# Editing a nanobody against a PadR-family protein

The target was the transcription regulator PadR N-terminal domain-containing protein from Haloarculaceae.

Target sequence: MTTHYDLTGFQRDLLEAIAAVEDDPYGLALKEYLDERYADPINHSRLYQNLDQLADQDLLSRKELDARTNEYTLTDAGQSVLQEQAATLTGLCPQARPVGGDRQ

Starting nanobody, numbered sequentially along the chain: DVQLQASGGGSVQAGGSLRLSCVASQNIDRFSLVGWYRQVPGSQRERVALIIEDRTIYAGSVEGRFTISRDNAKNSIYLQMNNLKPEDSAVYYCRARKYRSYWGQGTQVTVSS

A model of the two together, with the target as the first chain:
């Protein structure tokens, strides 16, 4: 079973981007999401090579929209990787919760 | 939140033309995707035409007959529909997305034989 520890930081960020973009996220939408968060713009080849690797691991599925555009969706496995990472971080970083939250 | 107001639908005979308009409550240049979808009752909503940055994408069934455009100064998205066919009858919805999708309320297009 794949966990977030089996992925690069960039691959984890791609899974995050797919979850953040509603309905039929295509590669440009994912790039825009990451470009707003990374110090430098995301390289086109880096983006698609890593999307292909994640698809090969069955963490996302893709559907061709046209010759240059694919739509990406998290599989159940991809969603589980994000959920597992979120649970891990929440357990280690209790002060990331809003004031009044209780981790007990 | 962003509101989209769709208009321009109506009834037309086959071979006719209609122009759909969609006015956004916010500046639409912030959206990386704008487009038009359509839905026949009992079916899934299907893509008709999209603008993704500088590229347009059309469903095969409408290519050559429909033209999508945007006017950022008027916060508007348009669909020019020529040579309409009865198969084009549907409720047409405009869409704008950066991360969250916003949808217009729909405008009915009815094409009679």
């Amino acid at each position: 079973m794949t966990t977030h520890y089996d992925l690069t930081g960039f691959q984890r960020d791609l899974l995050e981007a797919i979850a953040a973009v509603e309905d039929d996220p295509y590669g440009l939408a994912l790039k825009e999401y990451l470009d707003e968060r990374y110090a430098d713009p995301i390289n086109h080849s880096r983006l698609y090579q890593n999307l292909d690797q994640l698809a090969d691991q069955d963490l996302l599925s893709r559907k061709e929209l046209d010759a240059r555009t694919n739509e990406y969706t998290l599989t159940d496995a991809g969603q589980s990787v994000l959920q597992e990472q979120a649970a891990t971080l929440t357990g280690l970083c209790p002060q990331a919760r809003p004031v009044g939250g209780d981790r007990q | 939140d962003v509101q989209l107001q769709a208009s321009g639908g109506g009834s037309v005979q086959a071979g006719g033309s209609l122009r759909l308009s969609c006015v956004a409550s916010q500046n639409i240049d912030r959206f990386s995707l704008v487009g038009w979808y359509r839905q026949v009752p009992g079916s899934q909503r299907e893509r008709v035409a999209l603008i993704i940055e500088d590229r347009t994408i059309y469903a095969g069934s409408v290519e050559g007959r429909f033209t999508i455009s945007r006017d950022n100064a008027k916060n508007s998205i348009y669909l020019q529909m020529n040579n309409l066919k009865p198969e084009d009858s549907a409720v047409y919805y405009c869409r704008a997305r950066k991360y969250r999708s916003y949808w217009g309320q729909g405008t009915q297009v009815t094409v009679s034989s």

All structures and binding changes below were predicted by computation rather than measured.

## L50Q

L50Q was predicted to bind more weakly than its parent, the starting design. It replaced a hydrophobic CDR2 side chain with a polar amide, but neither design could be placed reliably on the target, so contacts offered no explanation.

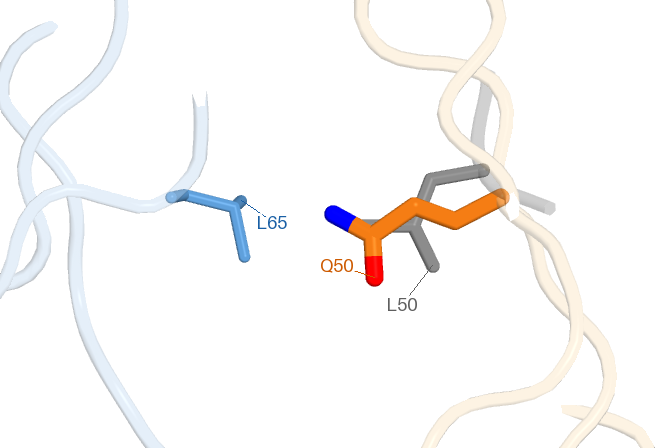
L50Q near target Leu65, with the old side chain gray, the new one orange and target residues blue. Throughout, dashed lines are the polar contacts of just the one model drawn; the text follows the consensus of the predictions, so the two can differ.

## R55D+Y99Q+R100N+S101K

R55D+Y99Q+R100N+S101K weakened predicted binding. The candidate reversed a CDR2 charge, removed a CDR3 ring and shifted a positive charge along that loop. Its placement remained uncertain, and no single edit could be blamed.

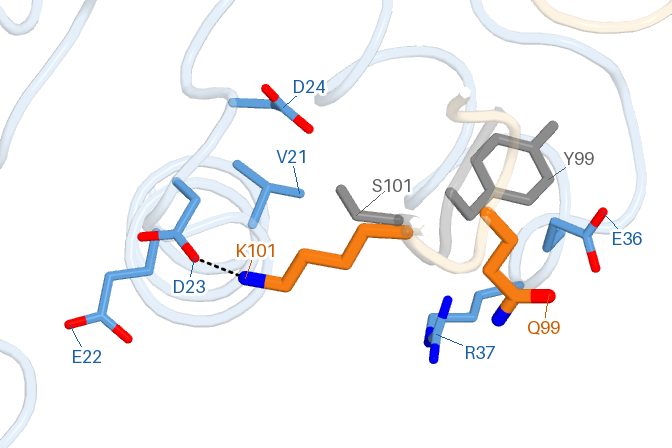
Y99Q and S101K, with the parent overlaid on the candidate, near target Glu22, Asp23 and Glu36.

## Y99R

The Y99R change hurt modelled binding. Exchanging the CDR3 aromatic ring for a positive charge produced no dependable binding geometry, leaving the cause unclear.

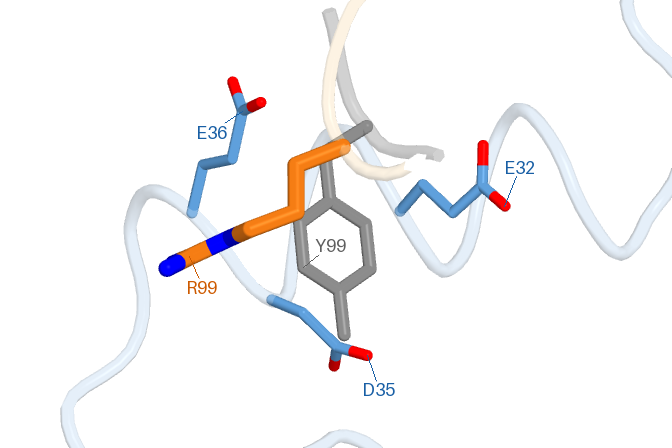
Y99R, with the parent overlaid on the candidate, near target Glu32, Asp35 and Glu36.

## R55I

For R55I, computed binding deteriorated relative to the parent. A branched hydrocarbon replaced the long, charged CDR2 arginine, again without a trustworthy interface to interpret.

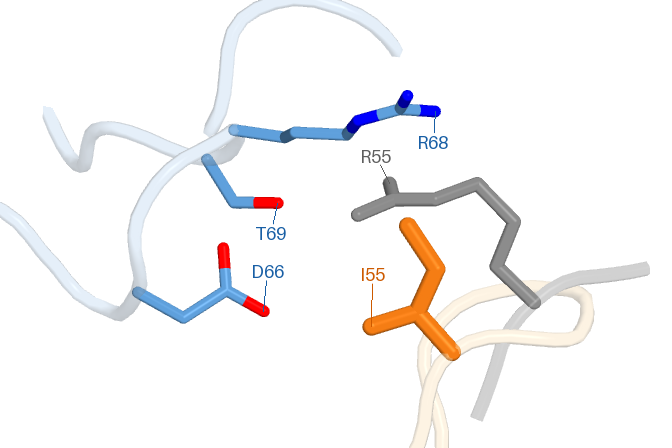
R55I near target Asp66, Arg68 and Thr69.

## S32Y+Y99W+S101Y

The S32Y+Y99W+S101Y variant lost predicted affinity. Large aromatic side chains can bury considerable surface, but these additions to CDR1 and CDR3 did not settle the binder on a site. The starting design remained the parent.

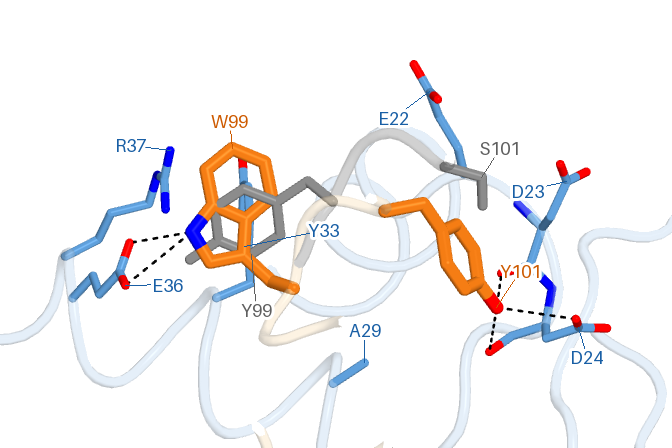
Y99W and S101Y near target Glu22, Asp23, Tyr33 and Glu36.

## S32K

Against the parent, S32K was predicted to bind more strongly, and it was carried forward. The binder now had a well-defined placement, with its CDR1 Lys32 just grazing target Tyr26 and Glu32. A positive charge may have suited this acidic surface, although such light contact hardly explained the gain.

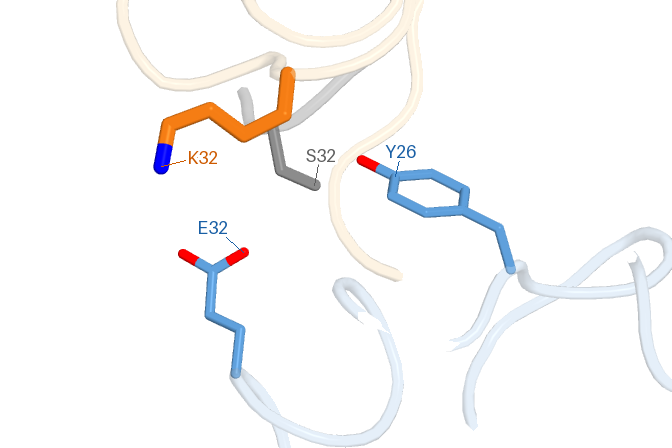
S32K near target Tyr26 and Glu32.

## R97Q+K98R+Y99G

R97Q+K98R+Y99G weakened modelled binding and was set aside. In the parent's CDR3, Arg97 had hydrogen-bonded to the backbone of target Glu22 and Asp23, Lys98 had formed a salt bridge with target Glu36, and Tyr99 had rested against target Val21, Tyr33 and Glu36. With all three changed, the binder's position became uncertain.

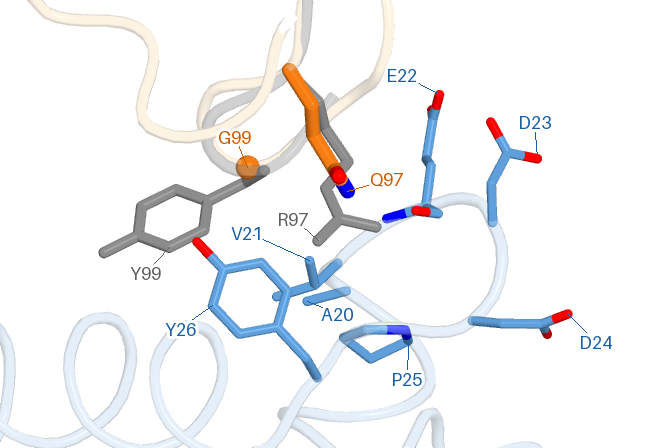
Y99G and R97Q, overlaid on the parent's pose, near target Val21, Glu22 and Asp23.

## L50I+K98R+R100L

The L50I+K98R+R100L change hurt predicted binding severely, so the parent stayed. Binder Leu50 had only brushed target Leu65, while binder Lys98 and Arg100 had met target Glu36 and Glu22, respectively. The candidate lacked a reliable placement, and the old contacts did not explain so large a loss.

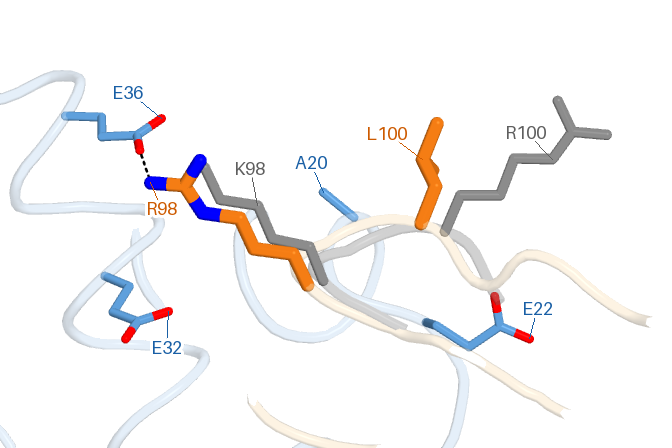
K98R and R100L near target Ala20, Glu22, Glu32 and Glu36.

## L33I+R97Q+R100L

For L33I+R97Q+R100L, computed binding improved, making this the new parent. In CDR1, Ile33 kept leucine's contact with target Tyr26 and also reached Leu28. Binder Gln97 hydrogen-bonded to the target backbone at Asp23 and Asp24, instead of Glu22 and Asp23, and leaned on Tyr26 instead of Val21. Binder Leu100 stayed against target Glu22.

Elsewhere, binder Lys32 met target Leu28, and framework Tyr37 and Arg47 gained hydrogen bonds to target Asp24 and Tyr26, respectively. Binder Ser101 lost its bonds to target Glu22 and Asp23. A closer fit around target Tyr26 and Leu28 plausibly helped, but the credit belonged to the combination.

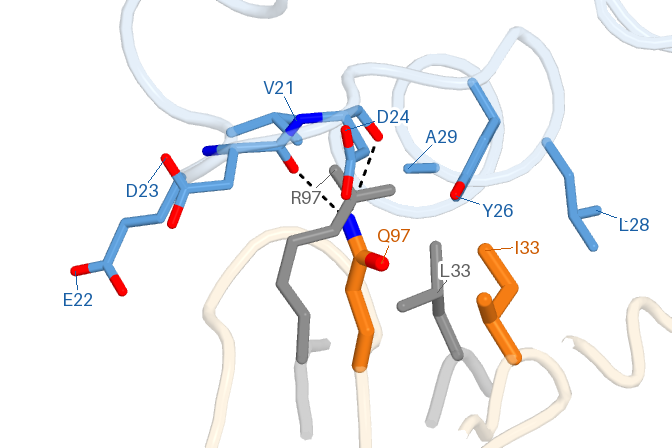
R97Q and L33I near target Asp23, Asp24, Tyr26 and Leu28.

## I33Y+I57K+Y99R

The I33Y+I57K+Y99R variant lost a great deal of predicted affinity and was dropped. Binder Ile33 had sat against target Tyr26 and Leu28, CDR2 Ile57 against target Leu65, Asp66 and Thr69, and binder Tyr99 against target Tyr33 and Glu36. Added bulk or charge may have disrupted this packing, though the new geometry was too uncertain to tell.

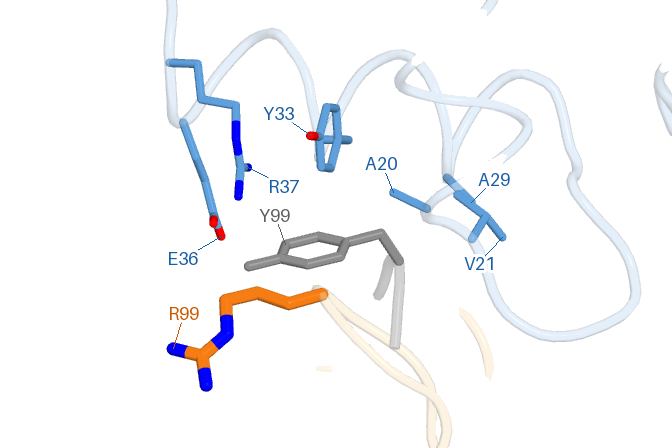
Y99R, overlaid on the parent's pose, near target Tyr33, Glu36 and Arg37.

## D29S+K32S+D54G+K98R

D29S+K32S+D54G+K98R was predicted to be roughly equivalent to the parent, which was retained. Binder positions 29 and 54 made no lasting contact before or after. Binder Ser32 traded lysine's packing against target Leu28 for a hydrogen bond to Glu32. Binder Arg98 preserved the salt bridge to target Glu36 and also touched Glu32, while binder Arg95 lost its packing against target Asp23. These exchanges may have cancelled out.

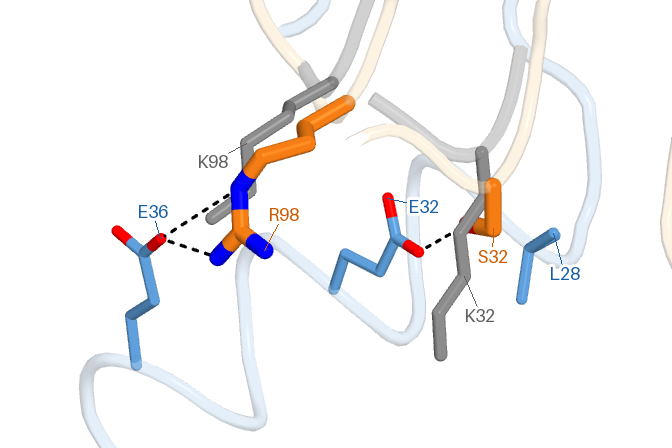
K98R and K32S near target Leu28, Glu32 and Glu36.

## L50I

L50I had essentially no effect on modelled binding and was not adopted. Both isomers lay against target Tyr26, suggesting that this CDR2 contact tolerated either branching pattern.

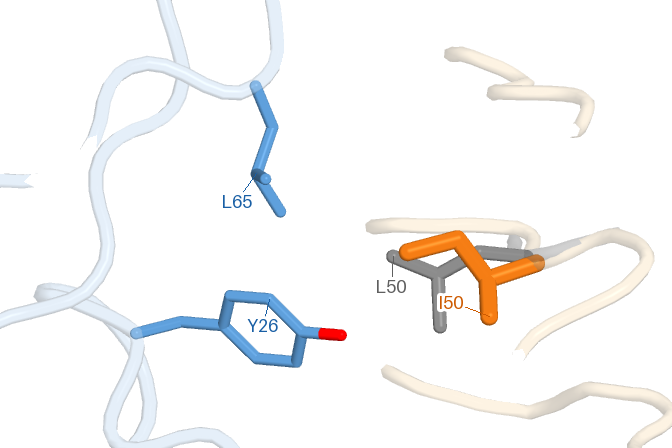
L50I near target Tyr26 and Leu65.

## Y99G

The Y99G change helped predicted binding and was kept. The binder gave up the ring's packing against target Tyr33 and Glu36, but its Gly99 backbone hydrogen-bonded to target Glu32.

The surroundings shifted too. Binder Gln97 exchanged its bonds to the target backbone for contact with target Ala29, and binder Arg95 lost its packing against target Asp24. Binder Lys98 met target Glu32, and framework Tyr37 bonded to target Tyr26. Glycine's small size and backbone freedom may have let CDR3 settle more favorably.

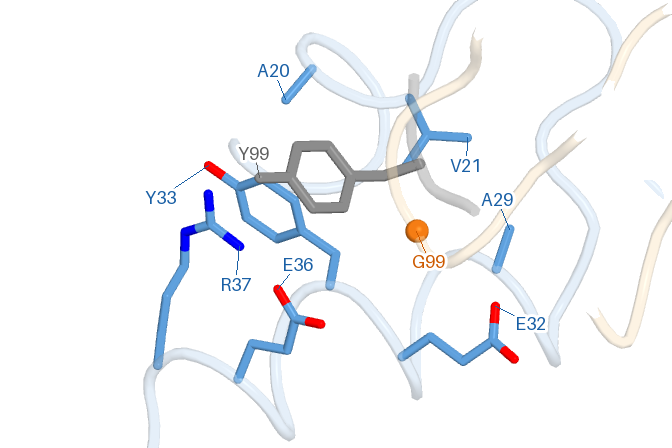
Y99G near target Ala29, Glu32, Tyr33 and Glu36.

## Q97R+G99Y+L100R

For Q97R+G99Y+L100R, computed binding deteriorated, and the parent stood. Restoring the original CDR3 let binder Arg97 bond to the backbone of target Asp23 and Asp24, and returned binder Tyr99 to target Tyr33 and Glu36 at the cost of the bond to Glu32. Binder Arg100 found no stable partner, whereas leucine had nestled against target Ala20 and Tyr33. Framework Tyr37 and Trp103 also lost hydrogen bonds. The result fitted a preference for glycine at binder position 99, without isolating leucine's contribution.

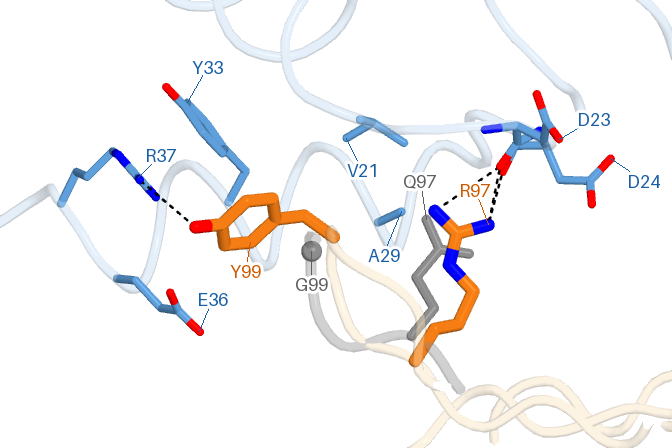
G99Y and Q97R near target Asp23, Asp24, Tyr33 and Glu36.

## R55Q+Q97W+G99L

The R55Q+Q97W+G99L variant suffered a large loss of predicted affinity and was discarded. Binder Arg55 had formed a salt bridge with target Asp66 and a hydrogen bond with Thr69, despite lying against the like-charged Arg68. Glutamine could not supply that bridge, and the larger CDR3 residues may have crowded target Ala29 and Glu32. With no dependable placement, neither explanation could be confirmed.

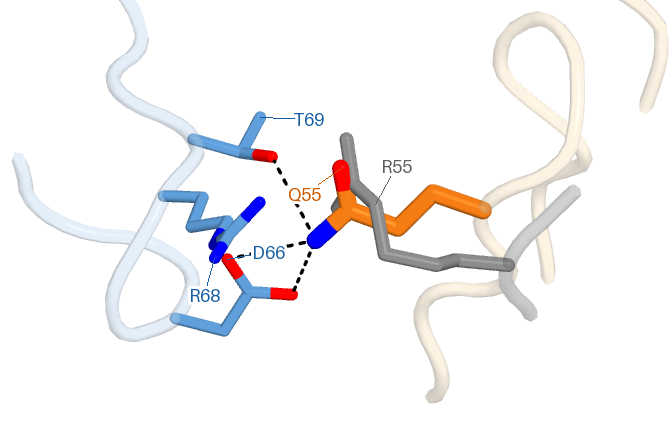
R55Q near target Asp66, Arg68 and Thr69.

## L50S+I52F+K98R

L50S+I52F+K98R was predicted to bind far more weakly than the parent and was rejected. Binder Leu50 and Ile52 had both pressed against target Tyr26, with Ile52 also reaching target Leu28, but the candidate could not be positioned reliably. Serine may have left a gap, or phenylalanine may have fitted poorly. K98R, beside target Glu32, seemed a less likely cause, having appeared in a neutral combination.

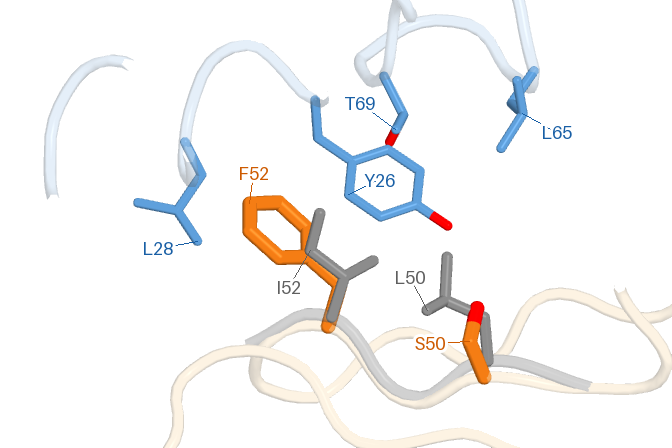
I52F and L50S, overlaid on the parent's pose, near target Tyr26, Leu28, Leu65 and Thr69.

## I28L+L50I+K98R+S101G

I28L+L50I+K98R+S101G improved predicted binding and was adopted. Binder Arg98 formed a salt bridge with target Glu36, whereas lysine had rested on Glu32, and binder Ile50 maintained the contact with target Tyr26. Binder position 28 still made no persistent contact, and Gly101 gave up serine's faint touch on target Glu22.

Binder Gln97 regained its bond to the backbone of target Asp24, while framework Tyr37 and Trp103 lost bonds to target Tyr26 and Glu22. The salt bridge may have contributed, but its effect was not isolated.

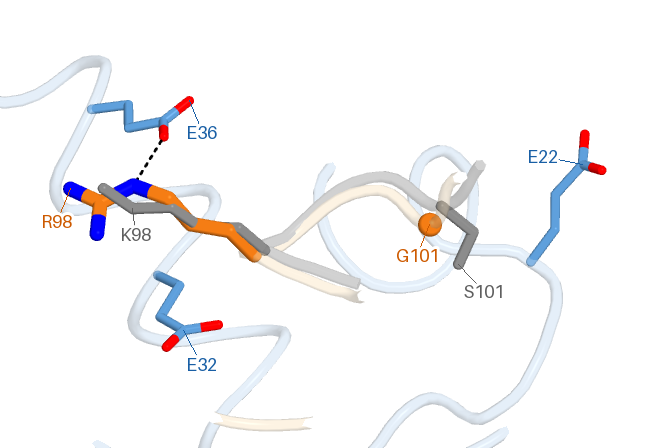
K98R and S101G near target Glu22, Glu32 and Glu36.

## The resulting design

This last candidate was the best overall, with a confidently modelled interface and far better predicted binding than the start. It carried I28L+S32K+L33I+L50I+R97Q+K98R+Y99G+R100L+S101G.

Final sequence: DVQLQASGGGSVQAGGSLRLSCVASQNLDRFKIVGWYRQVPGSQRERVAIIIEDRTIYAGSVEGRFTISRDNAKNSIYLQMNNLKPEDSAVYYCRAQRGLGYWGQGTQVTVSS

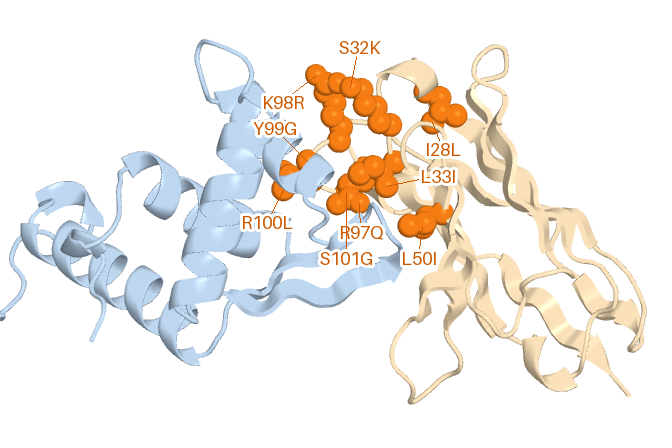
The final complex, with the target pale blue, the binder pale orange and side chains that differ from the start as orange spheres.

## What this target wants from a binder

The predictions favored aliphatic packing around target Tyr26 and Leu28, supplied by binder Ile33, Ile50 and Ile52, with Lys32 alongside. Leucine served about equally well at position 50.

They also favored positive or polar partners for the target's acidic residues. Binder Arg47 paired with target Asp24 and Glu71, binder Arg95 and Tyr37 with target Asp24, and binder Arg98 with target Glu36. Binder Arg55 bridged to target Asp66, with binder Ile57 packed nearby. Binder positions 37, 47 and 95 were never varied, so their roles rested on modelled contacts alone.

In CDR3, the preferred arrangement combined a hydrogen-bonding Gln97, a Gly99 whose backbone reached target Glu32, and a hydrophobic Leu100 against target Ala20 and Tyr33.

The predictions argued against combinations that put aromatic bulk at binder positions 33, 52 or 97, a polar residue at 50 or a charge at 57, or that removed Arg55. Such warnings depended on context: R97Q+K98R+Y99G and L50I+K98R+R100L both lost on an earlier parent, yet all of those edits appeared in the design with the best predicted binding.